An antibody Fv against an HPA2-related acetyltransferase

The starting design is an antibody Fv that sits against helices and a neighbouring strand of its target, a protein annotated as histone acetyltransferase HPA2 and related acetyltransferase. All structures and binding outcomes here come from computation, and none has been measured.

Target sequence: MSTYYFVAASERFLTHTDRLEEVFQERLYNYSRAGKPIDFWLVKNPKFLQLDTFQLMISAIPSPTASIISTDEKFIEFLKLRLEFVVKGTFESKNSNSHAILTSIE

Starting design: VH: EVQLVESGPALVKPTQTLTLTCSFSGFSSNAADSVDSWIRQPPGKALEWLALIASLGDLLYITYSSSLKTRLTISKDTSKSQVVLTMTNMDPVDTATYYCARGIQTDGRFRIAFGLWGRGTLVTVSS VL: QPVLTQPPSASGTPGQRVTISCSGSSSSLRNAIVSWYQQVPGTAPKLLIYGNNKRPSGVPDRFSGSKSATSASLAISGLQSEDEADYYCAALESSGSSAIVFGGGTKLTVL

Predicted complex (target, then binder):
Amino acid sequence: MSTYYFVAASERFLTHTDRLEEVFQERLYNYSRAGKPIDFWLVKNPKFLQLDTFQLMISAIPSPTASIISTDEKFIEFLKLRLEFVVKGTFESKNSNSHAILTSIE
Amino acid sequence: EVQLVESGPALVKPTQTLTLTCSFSGFSSNAADSVDSWIRQPPGKALEWLALIASLGDLLYITYSSSLKTRLTISKDTSKSQVVLTMTNMDPVDTATYYCARGIQTDGRFRIAFGLWGRGTLVTVSS
Amino acid sequence: QPVLTQPPSASGTPGQRVTISCSGSSSSLRNAIVSWYQQVPGTAPKLLIYGNNKRPSGVPDRFSGSKSATSASLAISGLQSEDEADYYCAALESSGSSAIVFGGGTKLTVL
Repeated sequence: MSTYYFVAASERFLTHTDRLEEVFQERLYNYSRAGKPIDFWLVKNPKFLQLDTFQLMISAIPSPTASIISTDEKFIEFLKLRLEFVVKGTFESKNSNSHAILTSIE
Repeated sequence: EVQLVESGPALVKPTQTLTLTCSFSGFSSNAADSVDSWIRQPPGKALEWLALIASLGDLLYITYSSSLKTRLTISKDTSKSQVVLTMTNMDPVDTATYYCARGIQTDGRFRIAFGLWGRGTLVTVSS
Repeated sequence: QPVLTQPPSASGTPGQRVTISCSGSSSSLRNAIVSWYQQVPGTAPKLLIYGNNKRPSGVPDRFSGSKSATSASLAISGLQSEDEADYYCAALESSGSSAIVFGGGTKLTVL
């Protein structure tokens, strides 16, 4: 059982924010240099948000939605503080395969 | 139409581990995305939710009844169209009919509201 | 851990309207999603209401649901003898743990 942290907003907001792209590229570079496995993802139209348990949280978000998901709580807290108009949440999953998370984007 | 069938032992001795399998069959039985659950009902008593597993893309979302969490494990094998529940340290009070169930999908959402149920399997825990 | 309380029994005569309540402790239903199930003795439950007040396909419109911050209700209008069954509410708590709790059940007798 792994805890995942996320922020969610409209896809348009999360994919058209230049500051977010810079944050992602810098973080990817640092992970690659340190040999650290990827633990954060941008997921478009995430199916987990279609589950009833998140209905109230996302009710005000324009469709289509997107989410940034991570096992690193501090990174998601940083994103919540840096990005205006996102919602923050958590979910638990037995999925420990980062490839499985990334394929859900496609 | 999808059909659900529970299978497992009818009789279990105290302290043993129970393993129940829910097998899905029918026209759409191999759907990748689903919400599946185990619910039990002791004879003459109320329904009690045990566990839920949601398969949403490659993500598995799993929740357990808080009072039974340490005794339960739920898993899903999509290649076999099966959902499996294990429950450790069985006791006579765990005697019940065990149901598997599947949530409906409406309005583009995966509902935690169970529109499909198996017929149930009675598990008796006795010496 | 929230508890859902239902009256243990209810009764009515054919043609009447019967309401079955489901109440939680103080604010346990505020952010909950309620569903209702019918169980004829010896059979598996059948979904009647989801999303607090929505009917799945095949459920007659004489079944209806409603919810407030502390309670939920199932109403059955035009009561029929085949409505004699056990009725359960269930609440999905949307606080991130996604716990599901069933009520204790109500035995409906059609007189």

Residues are numbered sequentially along each chain, and binder residues are marked VH or VL. CDR-H2 supplies a largely hydrophobic surface: VH L56 lies against target K47 and F48, VH L59 against target F48 and I101, and VH Y61 against target L51 and F91. In CDR-H3, VH F110 pairs its backbone with target Q50 and D52, and VH R111 forms a salt bridge with that same aspartate. VL I33 and VL L92 also touch target D52, while VH D33 makes a salt bridge with target K47.

Each variant is built on the best design so far, called the reference, and compared with it.

1. The replacements are F to K at VH position 110 and S to D at VL position 95. The phenylalanine rests on target Q50 and bonds through its backbone to target Q50 and D52, whereas the serine has no steady contact. The variant ranks far better and becomes the reference. VH K110 keeps the backbone pairing, adds a hydrogen bond to target Q50 and touches target L51. New backbone bonds join VL D95 to target T53 and VH I62 to target E92, although VH R111 loses its salt bridge. The added hydrogen bonding may explain the gain, but neither replacement can be credited alone.

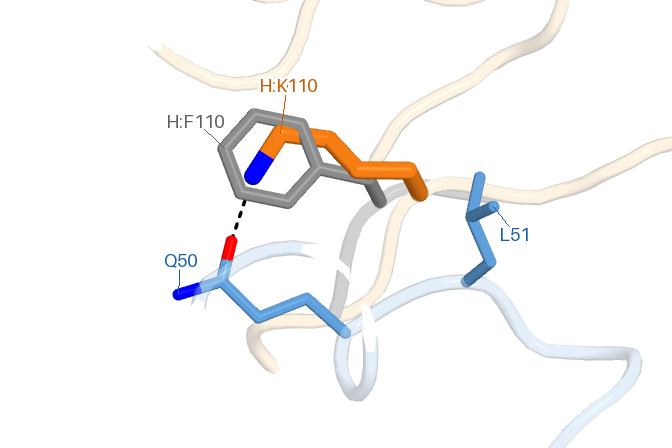
F to K at VH position 110, with the old side chain in gray, the new one in orange, and target Q50 and L51 in blue. These views use one predicted model apiece and draw its polar contacts as dashes; the discussion ignores those that don't recur across predictions.

2. This variant changes D to Y at VH position 58 and I to D at VH position 112. VH D58 has a backbone hydrogen bond to target N95 and touches target A100, while VH I112 has one to target D52 and touches target T53. The modelled interaction gets much weaker, so the reference stands. VH Y58 lies against target N95, A100 and S104 without the hydrogen bond, and nearby backbone bonds to target E92, S93 and K94 disappear. VH D112 keeps its backbone bond but puts a negative charge beside target D52. Charge repulsion and a loosened CDR-H2 are both plausible causes.

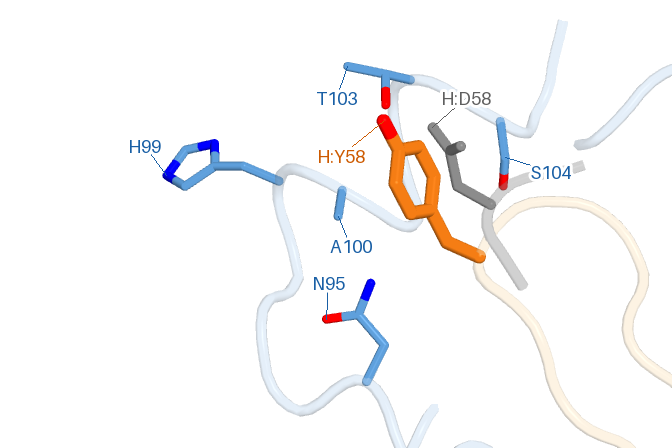
D to Y at VH position 58, near target N95, A100 and S104.

3. In VL, the replacements are N to L at position 31 and I to H at position 33. The asparagine touches target L56, and the isoleucine target D52. The pair is predicted to impair binding greatly and is dropped. VL L31 finds no lasting contact, while VL H33 stays against target D52 and hydrogen bonds to its backbone. Meanwhile, VL E93 and VL D95 lose their backbone bonds to target T53, which suggests that the new bond does not make up for disturbing CDR-L3.

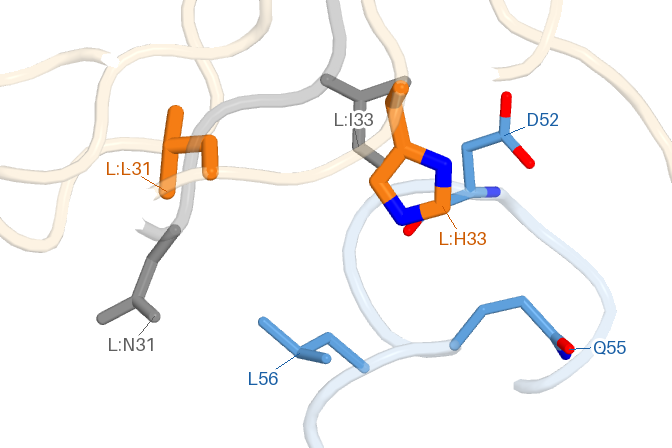
I to H at VL position 33 and N to L at VL position 31, with target D52, Q55 and L56.

4. Here VL changes from I to S at position 33 and from S to V at position 98. VL I33 leans on target D52, and VL S98 meets target T53 through packing and a backbone hydrogen bond. The variant ranks far worse and is set aside. It cannot be placed on the target with confidence, so no new contacts are available to explain the result. Lost packing from the smaller side chain at VL position 33 is one possibility.

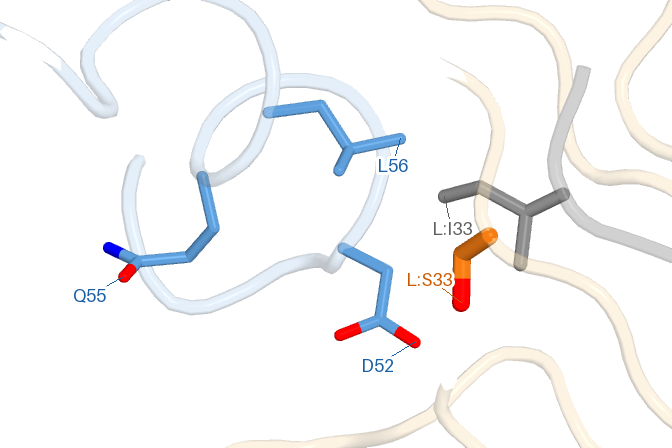
I to S at VL position 33, with target D52, Q55 and L56.

5. The replacements are G to I at VH position 108 and S to G at VL position 97. The glycine only grazes target Q50, as the serine does target T53. The modelled interaction becomes much weaker, and the reference is unchanged. No reliable pose emerges, leaving the cause uncertain. Glycine allows backbone angles that other residues disfavor, so removing it from one loop and adding it to another could alter the shape of either.

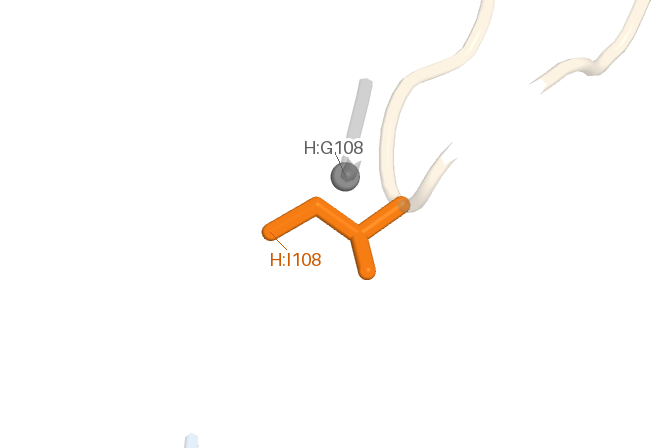
G to I at VH position 108, with no target residue near enough to be drawn.

6. In VH, this variant changes L to I at position 56 and L to V at position 59. VH L56 contacts target F48 and L51 in the reference, and VH L59 contacts target F48 and F91. Together they are predicted to improve binding greatly, and both are carried forward. The pose shifts, with VH I56 against target K47 and F48, and VH V59 against target F48, F91 and I105. VH D58 gains a backbone bond to target S93 and trades its backbone bond to target N95 for another hydrogen bond to that residue. VH L60 gives up its bonds to target S93 and K94. The beta-branched side chains may let the loop settle more snugly on this hydrophobic patch.

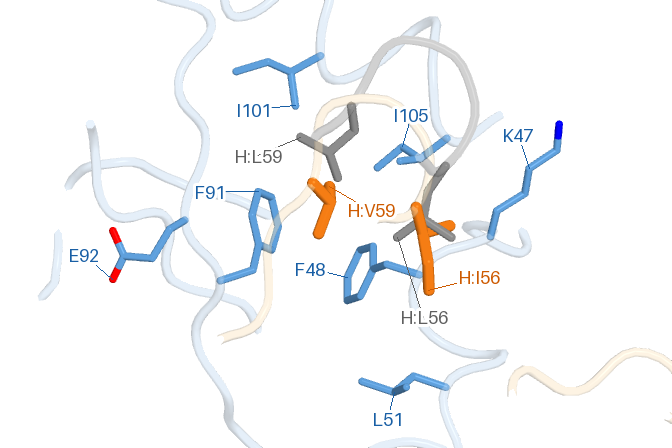
L to V at VH position 59 and L to I at VH position 56, among target K47, F48, L51, F91 and I105.

7. The replacements are R to M at VH position 109 and S to H at VL position 94. The arginine forms a salt bridge with target D52 and touches target Q55, while the serine has no consistent partner. This variant ranks worse and is not kept. VH M109 lies against target Q50, VL H94 just brushes target L56, and VL L92 loses contact with that leucine. Methionine has no charge to offer the aspartate, so the uncompensated loss of the salt bridge probably contributes.

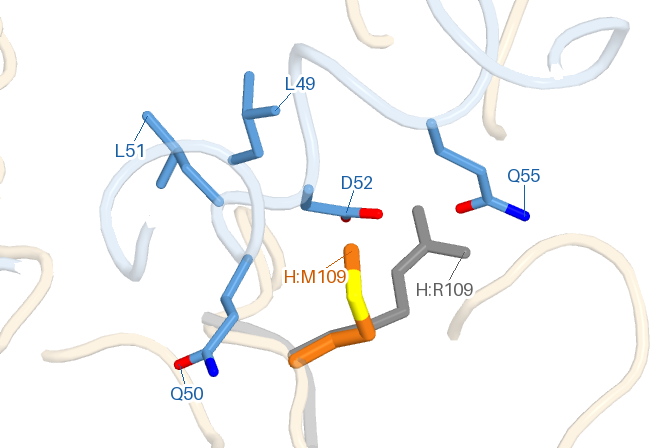
R to M at VH position 109, with target Q50, D52 and Q55.

8. Here VH changes from D to L at position 58 and from K to F at position 110. VH D58 hydrogen bonds to target N95, has backbone bonds to target S93 and S104, and touches target I101. VH K110 has its backbone pairing, a further bond to target Q50, and packing against target Q50 and L51. The modelled interaction gets weaker, and the reference stays. Both new residues preserve the backbone bonds, but VH L58 loses the bond to target N95 and VH F110 the extra one to target Q50. Nonpolar side chains cannot supply these bonds, which may account for the decline.

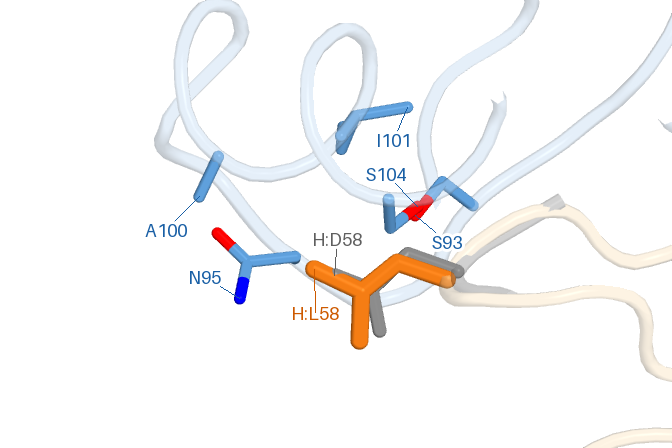
D to L at VH position 58, among target S93, N95, A100, I101 and S104.

9. This variant combines V to L at VH position 59 with K to F at VH position 110, restoring the starting residues. The valine sits against target F48, F91 and I105, and the lysine engages target Q50, L51 and D52. The combination ranks far worse and is discarded. VH L59 reaches target I101 instead of I105, VH F110 lacks the extra bond to target Q50, and VH D58 loses its bonds to target N95 and S104. The longer leucine may displace its neighbour in the loop.

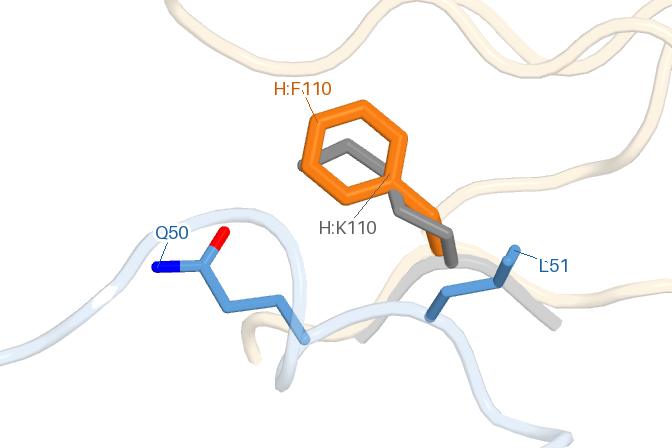
K to F at VH position 110, beside target Q50 and L51.

10. The VH replacements are Y to Q at position 61 and R to N at position 109. The tyrosine lies across target L51, T53 and F54, and the arginine pairs with target D52 and touches target Q55. The change is predicted to impair binding severely, so neither is retained. VH Q61 makes only glancing contacts, and VH N109 hydrogen bonds to target Q55 but forms no salt bridge. VH I56 also loses target F48, and VH D58 loses target N95. Removing both a broad aromatic surface and a charge pair likely loosens the interface.

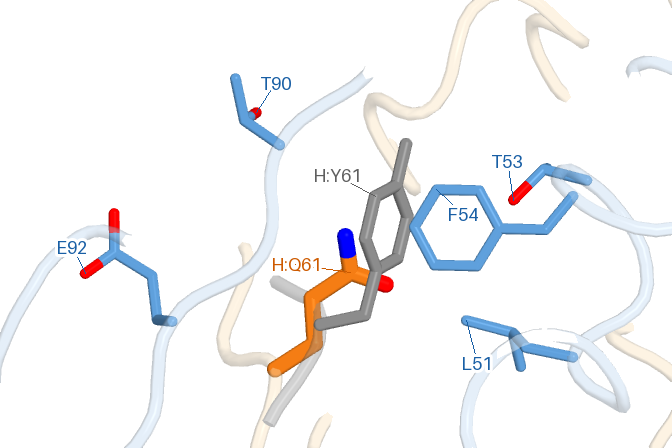
Y to Q at VH position 61, with target L51, T53, F54, T90 and E92.

11. In VL, the replacements are N to I at position 31 and E to Y at position 93. Both old residues only skim target L56. The variant ranks better and becomes the reference. VL I31 has no steady contact and VL Y93 still only skims target L56, but VL A32 now rests against it. The contacts explain little here, though an indirect adjustment of the VL loops is possible.

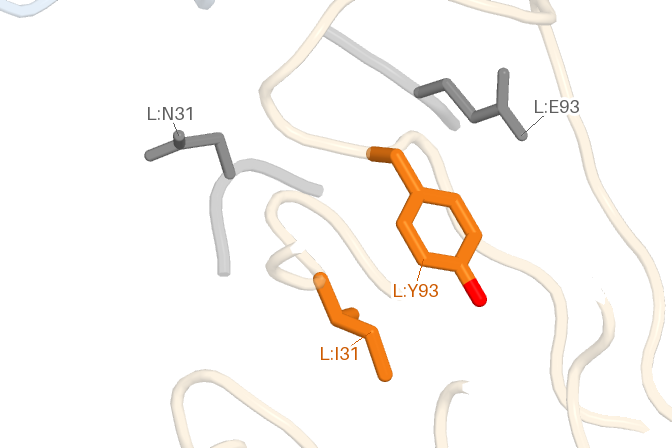
E to Y at VL position 93 and N to I at VL position 31, with no target residue close enough to show.

12. This variant changes L to Y at VH position 60 and I to D at VL position 33. The leucine pairs its backbone with target E92 and lies along target E92 and K94, while the isoleucine touches target D52 and L56. The modelled interaction gets far weaker, and the reference holds. VH Y60 keeps the leucine's contacts and adds target M1. VL D33 still touches target L56 but brings a like charge close to target D52. Repulsion is the likelier explanation, although the tyrosine is not tested separately.

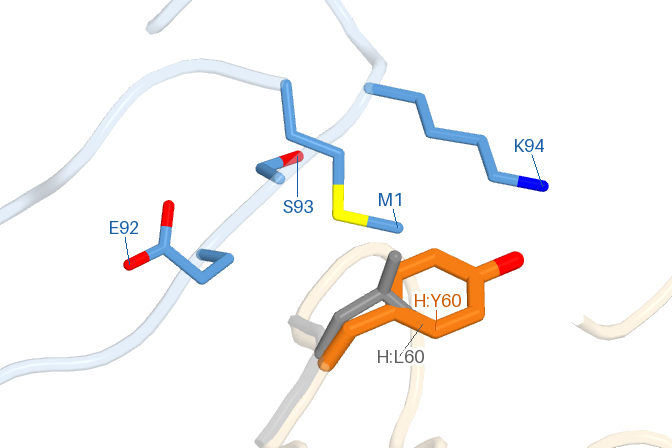
L to Y at VH position 60, with target M1, E92, S93 and K94.

13. Here VH changes from R to Y at position 109 and from K to F at position 110. The arginine contacts target D52 and Q55, and the lysine target Q50, L51 and D52. The variant ranks about the same, and the reference is kept. VH Y109 lies against target Q50 and Q55, while VH F110 retains the backbone pairing and touches target K47, Q50 and L51. VH R111 takes over the salt bridge to target D52. That handover, together with the aromatic packing, may offset what is lost.

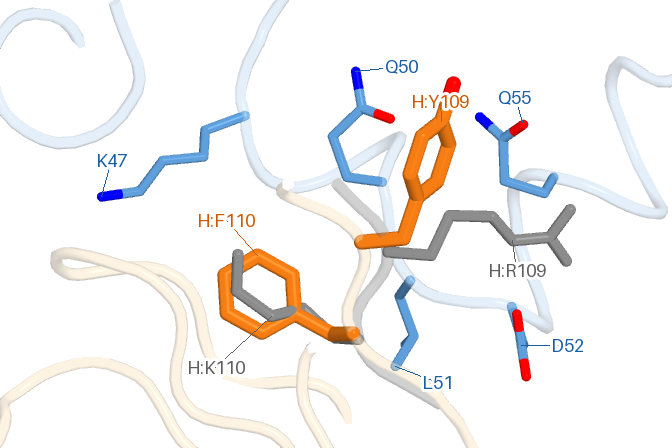
K to F at VH position 110 and R to Y at VH position 109, with target K47, Q50, L51, D52 and Q55.

14. The replacements V to L at VH position 59 and K to F at VH position 110 are now made on the reference carrying VL I31 and VL Y93. The valine touches target F48, F91 and I105, and the lysine target Q50, L51 and D52. As in variant 9, the pair ranks far worse and is dropped. VH L59 misses target I105, VH F110 lacks the extra bond to target Q50, and VH D58 loses its bond to target N95. New bonds from VH S55 and VH G57 to target K94 apparently do not compensate. Since VH F110 is tolerated in variant 13, suspicion falls mainly on the leucine.

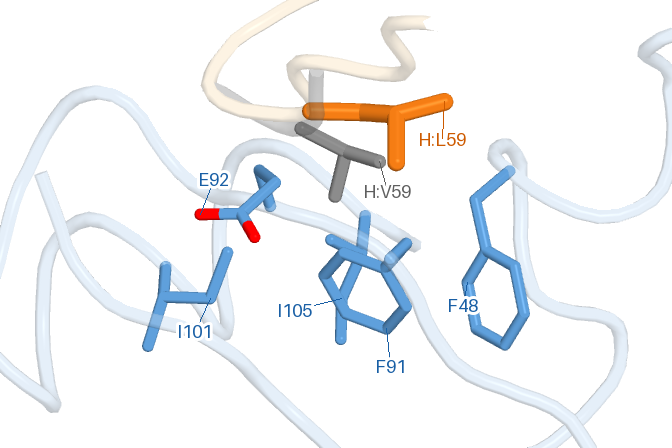
V to L at VH position 59, among target F48, F91, I101 and I105.

15. The VH replacements are V to K at position 59 and L to R at position 60. The valine occupies the patch formed by target F48, F91 and I105, and the leucine runs along target E92 and K94. They are predicted to impair binding greatly, and the reference remains. The pose is too uncertain to assign contacts. Burying a lysine among hydrophobic residues would be costly, and the arginine might be repelled by target K94.

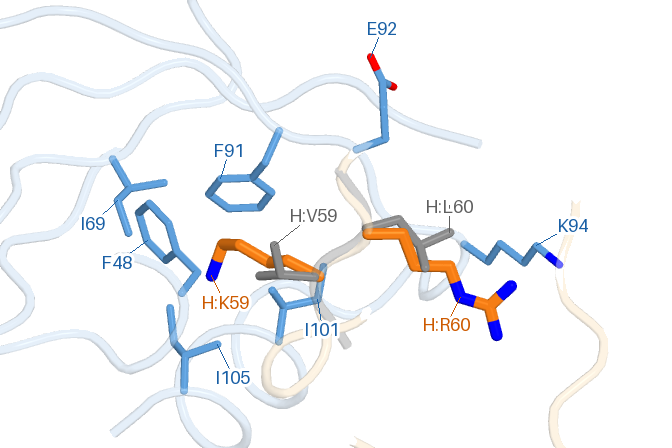
V to K at VH position 59 and L to R at VH position 60, overlaid on the reference pose near target F48, F91, E92, K94 and I105.

The best design overall is variant 11, which ranks far better than the start and has a confidently predicted interface. It carries I56, V59 and K110 in VH, and I31, Y93 and D95 in VL.

Final design: VH: EVQLVESGPALVKPTQTLTLTCSFSGFSSNAADSVDSWIRQPPGKALEWLALIASIGDVLYITYSSSLKTRLTISKDTSKSQVVLTMTNMDPVDTATYYCARGIQTDGRKRIAFGLWGRGTLVTVSS VL: QPVLTQPPSASGTPGQRVTISCSGSSSSLRIAIVSWYQQVPGTAPKLLIYGNNKRPSGVPDRFSGSKSATSASLAISGLQSEDEADYYCAALYSDGSSAIVFGGGTKLTVL

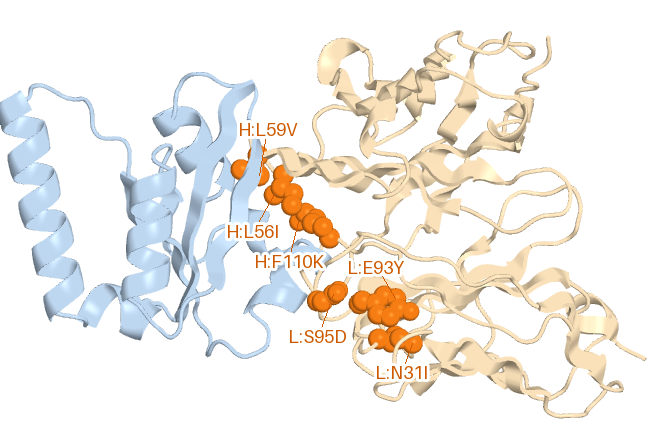
The final complex, with the target in pale blue, the binder in pale orange, and side chains that differ from the start as orange spheres.

The predictions favor a closely fitted CDR-H2, although paired replacements make each single-position preference an inference. Beta-branched hydrophobic residues at VH positions 56 and 59 suit the patch around target F48, and an aromatic ring at VH position 61 covers target L51, T53 and F54. VH D58 offers a polar partner to target N95, while VH L60 pairs its backbone with target E92.

Around target D52, the predictions favor backbone pairing from VH position 110, a salt bridge from arginine at VH position 109 or 111, and isoleucine at VH position 112 and VL position 33. Lysine at VH position 110 adds a bond to target Q50, though phenylalanine serves about as well alongside VH Y109. The retained VL replacements make no steady contact in the final complex, so any benefit from them is probably indirect. The changes to avoid are acidic residues beside target D52, longer or charged side chains at VH position 59, and loss of the ring at VH position 61.